# Substitutions in a minibinder against an SSI family inhibitor

The target is an SSI family serine proteinase inhibitor from Actinomycetes.

Target sequence: MIGVLLLALLSGSQSETEAGSYDLSITTEAGLEKRATLTCRPTGGMHPEARAACRQLVKARGDIAAIPPADGVCTTEYAPVTLRAFGLWNGTEKEFEGIFSNQCVANRQTGGHVFNF

Starting binder sequence: NEALEAAVEKPLDVQFSMYKNAKEALKGIEKQYKDVKEKGGDTELGKAYLKALEKVHIKIFRKAMRELRQQ

Structure prediction before any mutation:
Amino acid sequence: MIGVLLLALLSGSQSETEAGSYDLSITTEAGLEKRATLTCRPTGGMHPEARAACRQLVKARGDIAAIPPADGVCTTEYAPVTLRAFGLWNGTEKEFEGIFSNQCVANRQTGGHVFNF
Amino acid sequence: NEALEAAVEKPLDVQFSMYKNAKEALKGIEKQYKDVKEKGGDTELGKAYLKALEKVHIKIFRKAMRELRQQ
């Protein structure tokens, strides 16, 4: 009991750091696919905005759906995209999928950085 | 295609909630409705968008009418 509590306290100070990885994709209706990889804490992966995306993910505890939408009005062009993410965050599997009327809407509604590639 | 319609309706609600007022949001919905019909209105996804856009338009219109009656 004492040893478990001591390990938990030490792990507690380490476990307050959010960390994870995501495999991300943007798919058009025609089937064209864009992909990115993202790691957070440490920041990395093949992602053009990794630092900003990780800041938002850390704040949202890795939950893409919990990232606040960015402000702003998008074009009303109909060019639907599907966003997908598969990853591990603090050792737990995370998934995200959403269908949006165009890429502007998709990007803003997911915070403007995670799917900005 | 009720599942597909439900899947696209919430992001549409968010999209058109970003406009500064109901008049501009309704105009935006009407513009996107036309573009869906032009570019993919015959597809299952396009049909779902047309129906969802009609629903979002009605919701915003009714909310604006309620606000006017309360003045």

All structures and outcomes below are predictions from a structural model, and none has been verified by measurement.

1. What does K39M, in the binder's second helix, do to the starting design? Predicted affinity is lower. K39 forms a salt bridge with the target's E77, which neutral methionine cannot replace, and the variant has no reliable pose. The charge pair probably helps hold the binder in place. The starting design remains the reference, the best design so far.

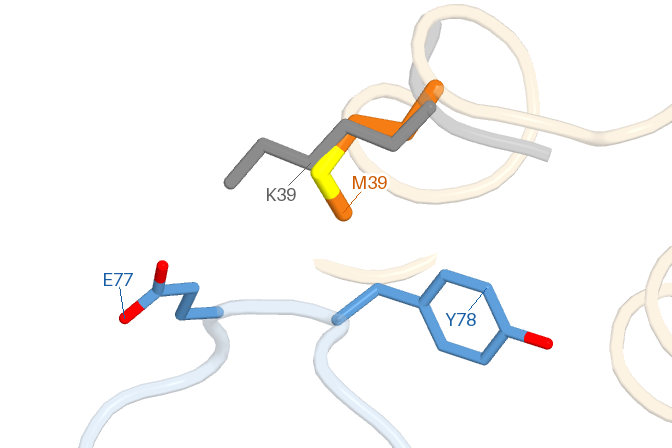
K39M laid onto the earlier pose near target E77 and Y78, with the old side chain gray, the new one orange and target residues blue. Throughout, dashed lines are the polar contacts of just the one model drawn; a bond that most other predictions lack is treated as absent in the text.

2. How does Q32L, in the same helix, fare? The variant is expected to be a much stronger binder. Glutamine packs on the target's T76 and hydrogen-bonds to S101 and the backbone of T76 and E77. Leucine gives up those bonds and packs against T76, Y78 and S101, while the binder's V14 and F16 gain contacts with target P69 and T76, respectively. A compact nonpolar group seems to suit this spot better than an amide, which is costly to strip of water. Q32L is carried forward in the new reference.

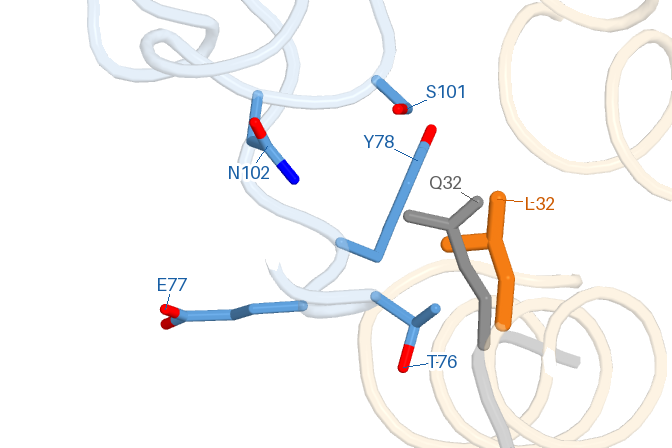
Q32L with target T76, E77, Y78, S101 and N102.

3. What follows from K27E, a charge reversal in the second helix? Predicted affinity is about the same. Neither lysine nor glutamate makes steady contact with the target, which probably explains the indifference. The reference keeps K27.

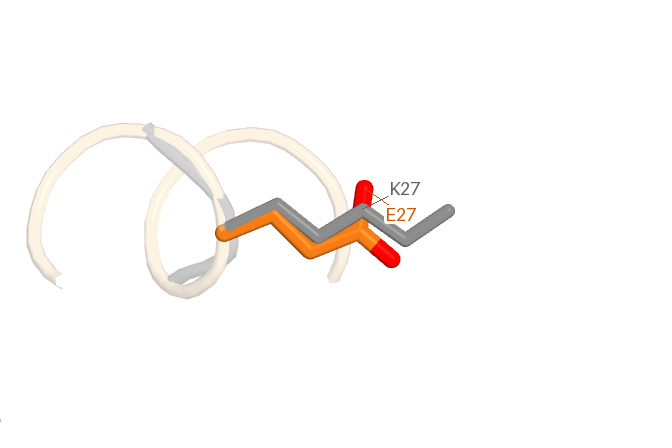
K27E, with no target residue close enough to draw.

4. What is the effect of Y49F, in the third helix? A weaker binder is expected. Tyrosine packs on the target's Y78 and S101 and hydrogen-bonds to the backbone of F100 and S101. Phenylalanine keeps the packing and adds I99 and F100, but has no hydroxyl for those bonds, and the binder's V14 loses target P69. The added packing apparently cannot make up for the polar anchor, so Y49 stays.

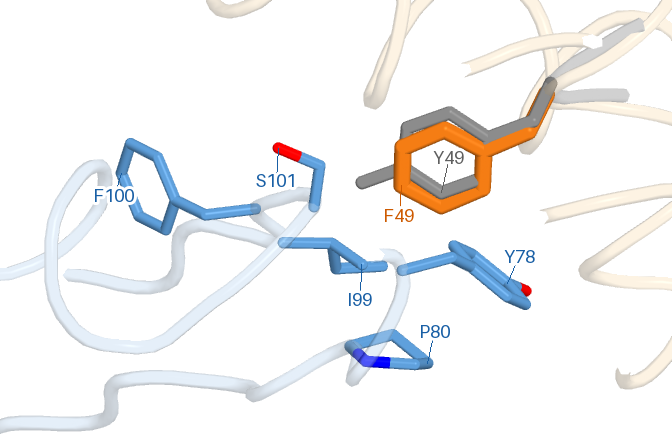
Y49F with target Y78, P80, I99, F100 and S101.

5. How does K39V compare with the reference? Predicted affinity is much lower. Short, uncharged valine cannot pair with the target's E77, and no dependable pose emerges. Together with step 1, this suggests that the position needs lysine's charge, for which neither hydrophobic side chain compensates.

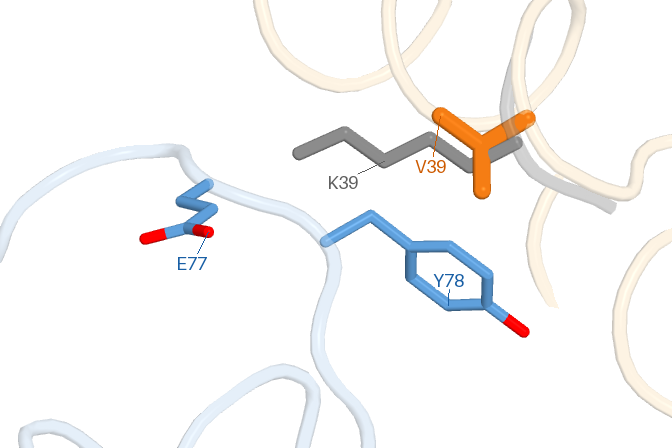
K39V laid onto the earlier pose near target E77 and Y78.

6. What happens with G28K, in the second helix? This variant is expected to be a far weaker binder. Glycine only grazes the target's T76. With lysine, the binder adopts another pose, in which the new side chain has no steady target contact. The original arrangement may leave too little room for a long side chain.

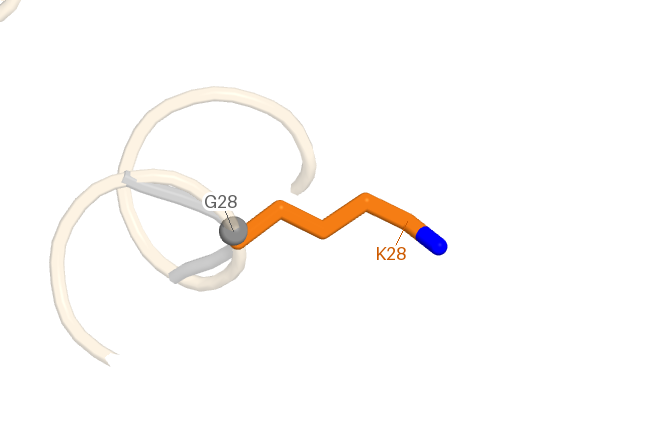
G28K, with the old binder laid onto the new pose and no target residue close enough to draw.

7. Where does F61M, in the third helix, leave the design? Predicted affinity is higher. Neither residue touches the target steadily, so the contacts do not explain the gain. Flexible methionine might let the binder's helices settle differently, but that is conjecture. The reference now carries Q32L/F61M.

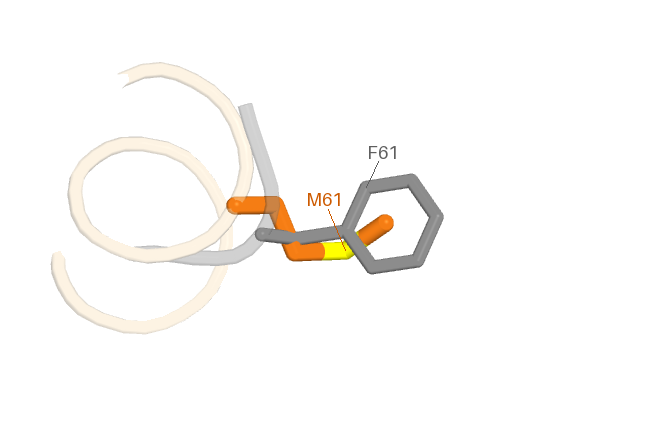
F61M, with no target residue close enough to draw.

8. What does V36F do in the second helix? It gives a much lower predicted affinity. Valine packs against the target's Y78, whereas the phenylalanine variant cannot be placed with confidence. Both are hydrophobic, so size is the likely problem: the binder's L32, D35 and Y49 also meet Y78, and another ring may crowd them.

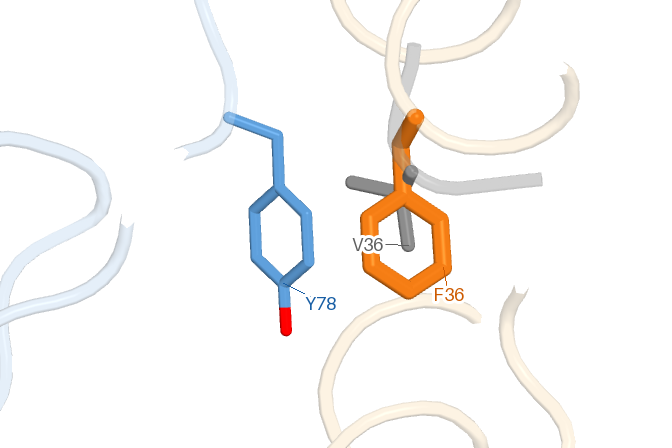
V36F laid onto the earlier pose near target Y78.

9. How does the design respond to Q15F, in the first helix? It is expected to be a weaker binder. Glutamine hydrogen-bonds to the target's S101 and packs on V105. Phenylalanine keeps V105 and reaches C74 and T76, but loses the bond. The binder's V14 and Y19 also lose their contacts with target P69 and V73, respectively. As in step 4, broader packing seems a poor exchange for a well-placed polar group.

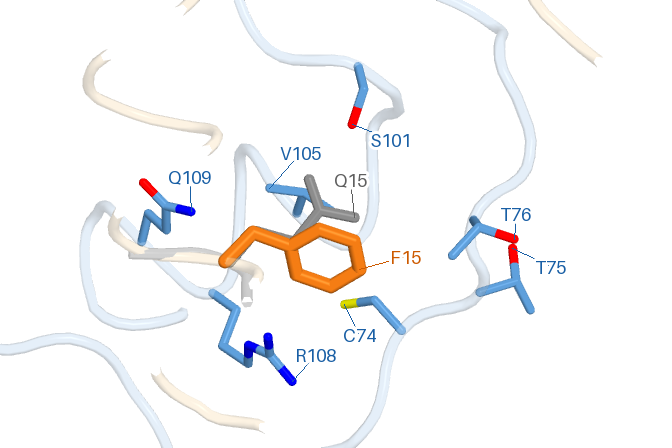
Q15F with target C74, T75, T76, S101, V105, R108 and Q109.

10. What comes of Y19F, in the loop after the first helix? Predicted affinity is essentially unchanged. Either ring packs on the target's V73, so this hydroxyl appears dispensable. The binder's V14 loses target P69 here too, suggesting that this contact matters little by itself. The reference retains Y19.

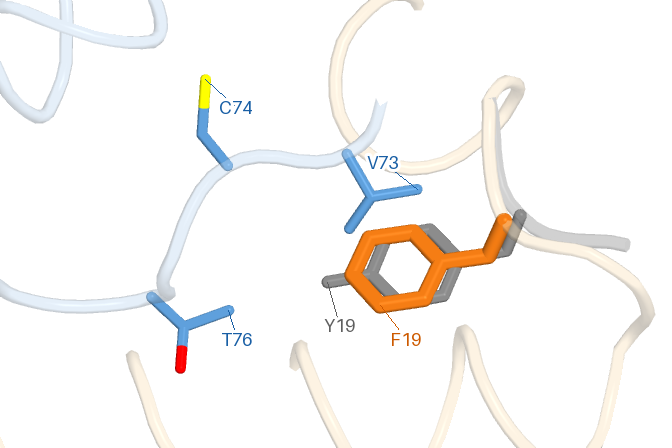
Y19F with target V73, C74 and T76.

11. How does D35I, in the second helix, turn out? A much weaker binder is expected. Aspartate packs on the target's Y78 and hydrogen-bonds to its backbone. Isoleucine's side chain cannot form that bond, and the variant lacks a trustworthy pose. Covering a backbone polar group without offering it a partner is a plausible cause.

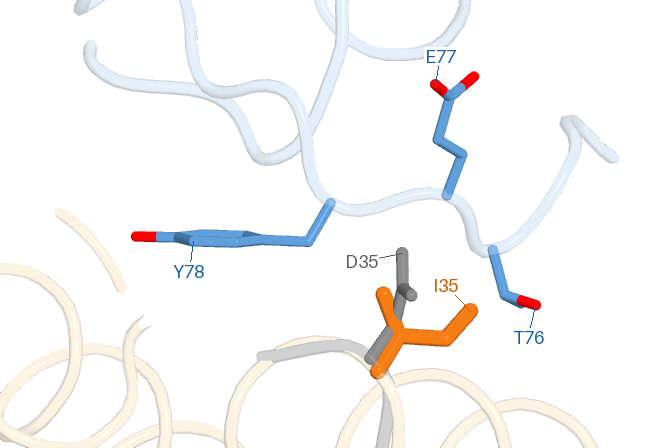
D35I laid onto the earlier pose near target T76, E77 and Y78.

12. And D35W, at the same position? Predicted affinity is again far lower, and the pose again uncertain. Tryptophan offers a broad surface but cannot accept a hydrogen bond as aspartate does. With two quite different hydrophobic shapes faring poorly, the small polar contact to the backbone of target Y78 is probably what counts.

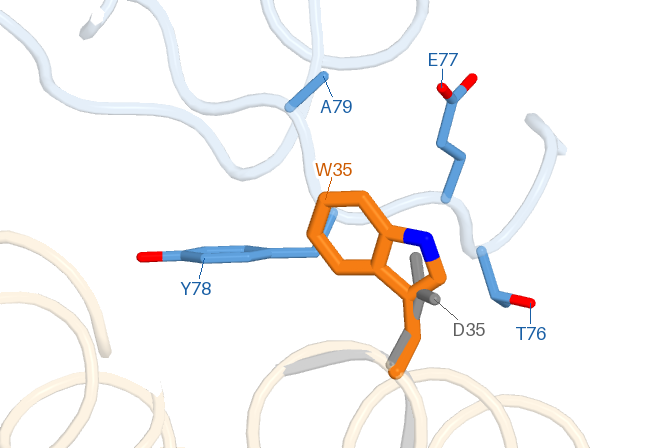
D35W laid onto the earlier pose near target T76, E77, Y78 and A79.

13. What does Y49E do in the third helix? The result is expected to be a much weaker binder. The pose changes, and glutamate has no steady target contact where tyrosine both packed and bonded. Read alongside step 4, this suggests that the site by the target's Y78, F100 and S101 favors ring and hydroxyl together.

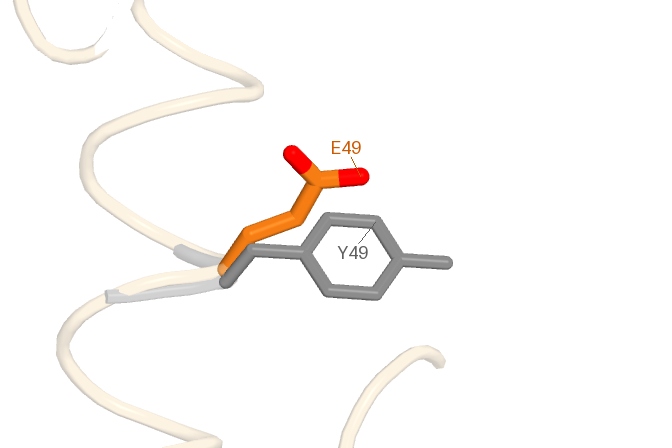
Y49E, with the old binder laid onto the new pose and no target residue close enough to draw.

14. How does Y19Q, in the loop, compare? Predicted affinity is much lower. Glutamine does not keep tyrosine's contact with the target's V73. Elsewhere, the binder's Q15 loses its hydrogen bond to target S101, and V14 loses target P69. Since phenylalanine is tolerated, a ring resting on the nonpolar valine probably steadies this part of the interface.

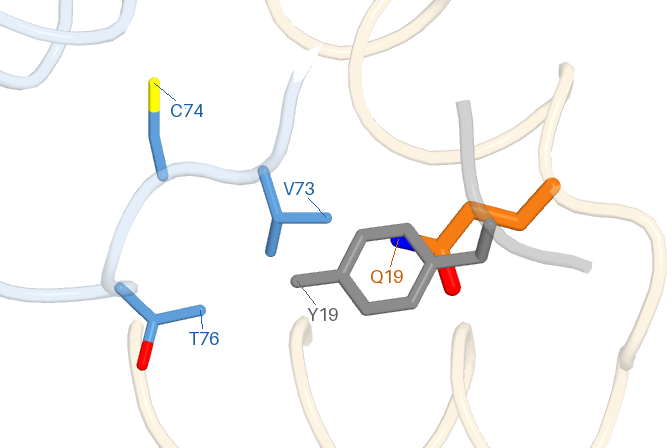
Y19Q with target V73, C74 and T76.

15. What about Y19R? This too is expected to be a far weaker binder. The packing of tyrosine on the target's V73 gives way to a complex with no well-defined pose. Arginine is large, but also charged and flexible, so the position seems to need a nonpolar face more than sheer size.

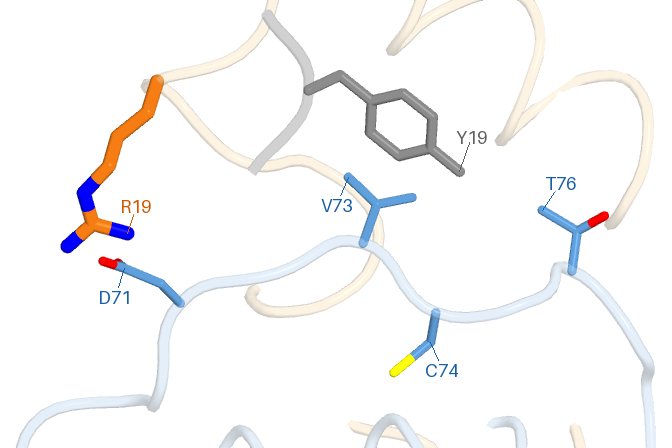
Y19R laid onto the earlier pose near target D71, V73, C74 and T76.

16. What is the outcome of L45K, in the third helix? Predicted affinity is far lower. Leucine packs against the target's P80, while the lysine variant has no convincing placement. Proline's ring offers a hydrocarbon surface, and bringing a charge against it is likely unfavorable.

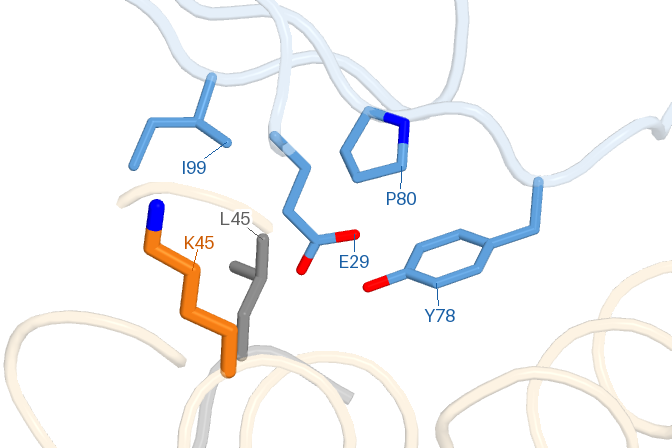
L45K laid onto the earlier pose near target E29, Y78, P80 and I99.

17. How does L32Y, in the second helix, fare? A weaker binder is expected. Tyrosine keeps leucine's contacts with the target's T76, Y78 and S101, adds E77, and hydrogen-bonds to S101, including its backbone. On the binder, K31 gains a contact with target T76 while F16 loses one. The richer set of contacts does not explain the decline. Leucine outdoes both glutamine and tyrosine, so a compact nonpolar fit may matter more here than hydrogen bonding.

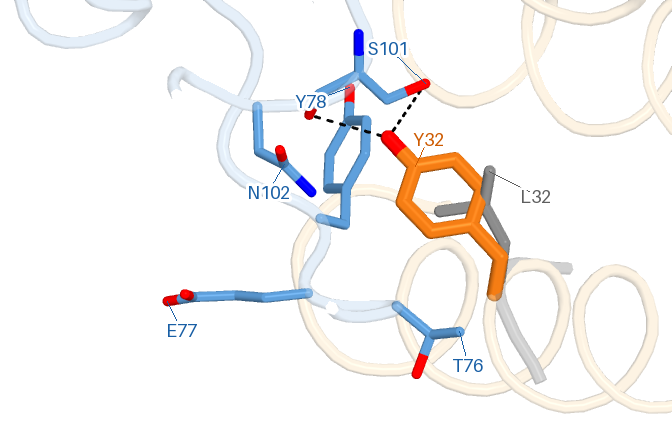
L32Y with target T76, E77, Y78, S101 and N102.

The best design overall is Q32L/F61M, with a predicted affinity much higher than that of the starting design and a confidently modelled interface.

Final binder sequence: NEALEAAVEKPLDVQFSMYKNAKEALKGIEKLYKDVKEKGGDTELGKAYLKALEKVHIKIMRKAMRELRQQ

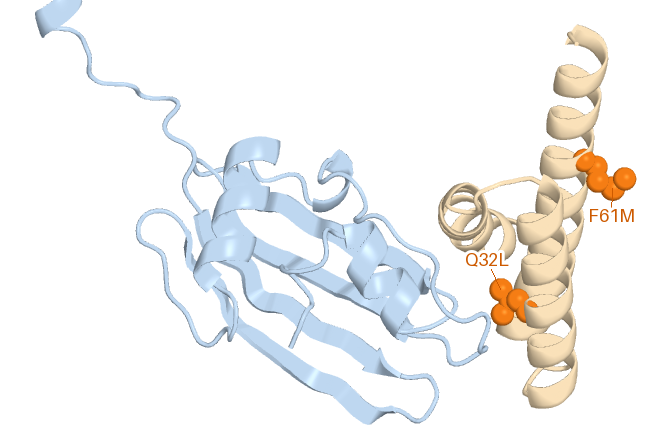
The final complex, with the target pale blue, the binder pale orange and the side chains that differ from the start as orange spheres.

The predictions favor a binder that grips the target's loop from V73 to P80 together with the stretch around S101. Nonpolar packing is favored at several binder positions: leucine at 32 against target T76, Y78 and S101, a small valine at 36 against Y78, leucine at 45 against P80, and tyrosine or phenylalanine at 19 against V73. Methionine is preferred to phenylalanine at 61, without steady target contact. The binder's V8, P11, V14, F16 and M18 also meet the target, though no step substitutes them.

Around this packing, the predictions favor specific polar partners: binder K39 for target E77, D35 for the Y78 backbone, Q15 for S101, and Y49 for the backbone of F100 and S101. They argue against trading these for purely hydrophobic side chains, against bulky replacements at binder positions 28, 32 and 36, against polar or charged replacements at 19, and against a charge at 45 or 49.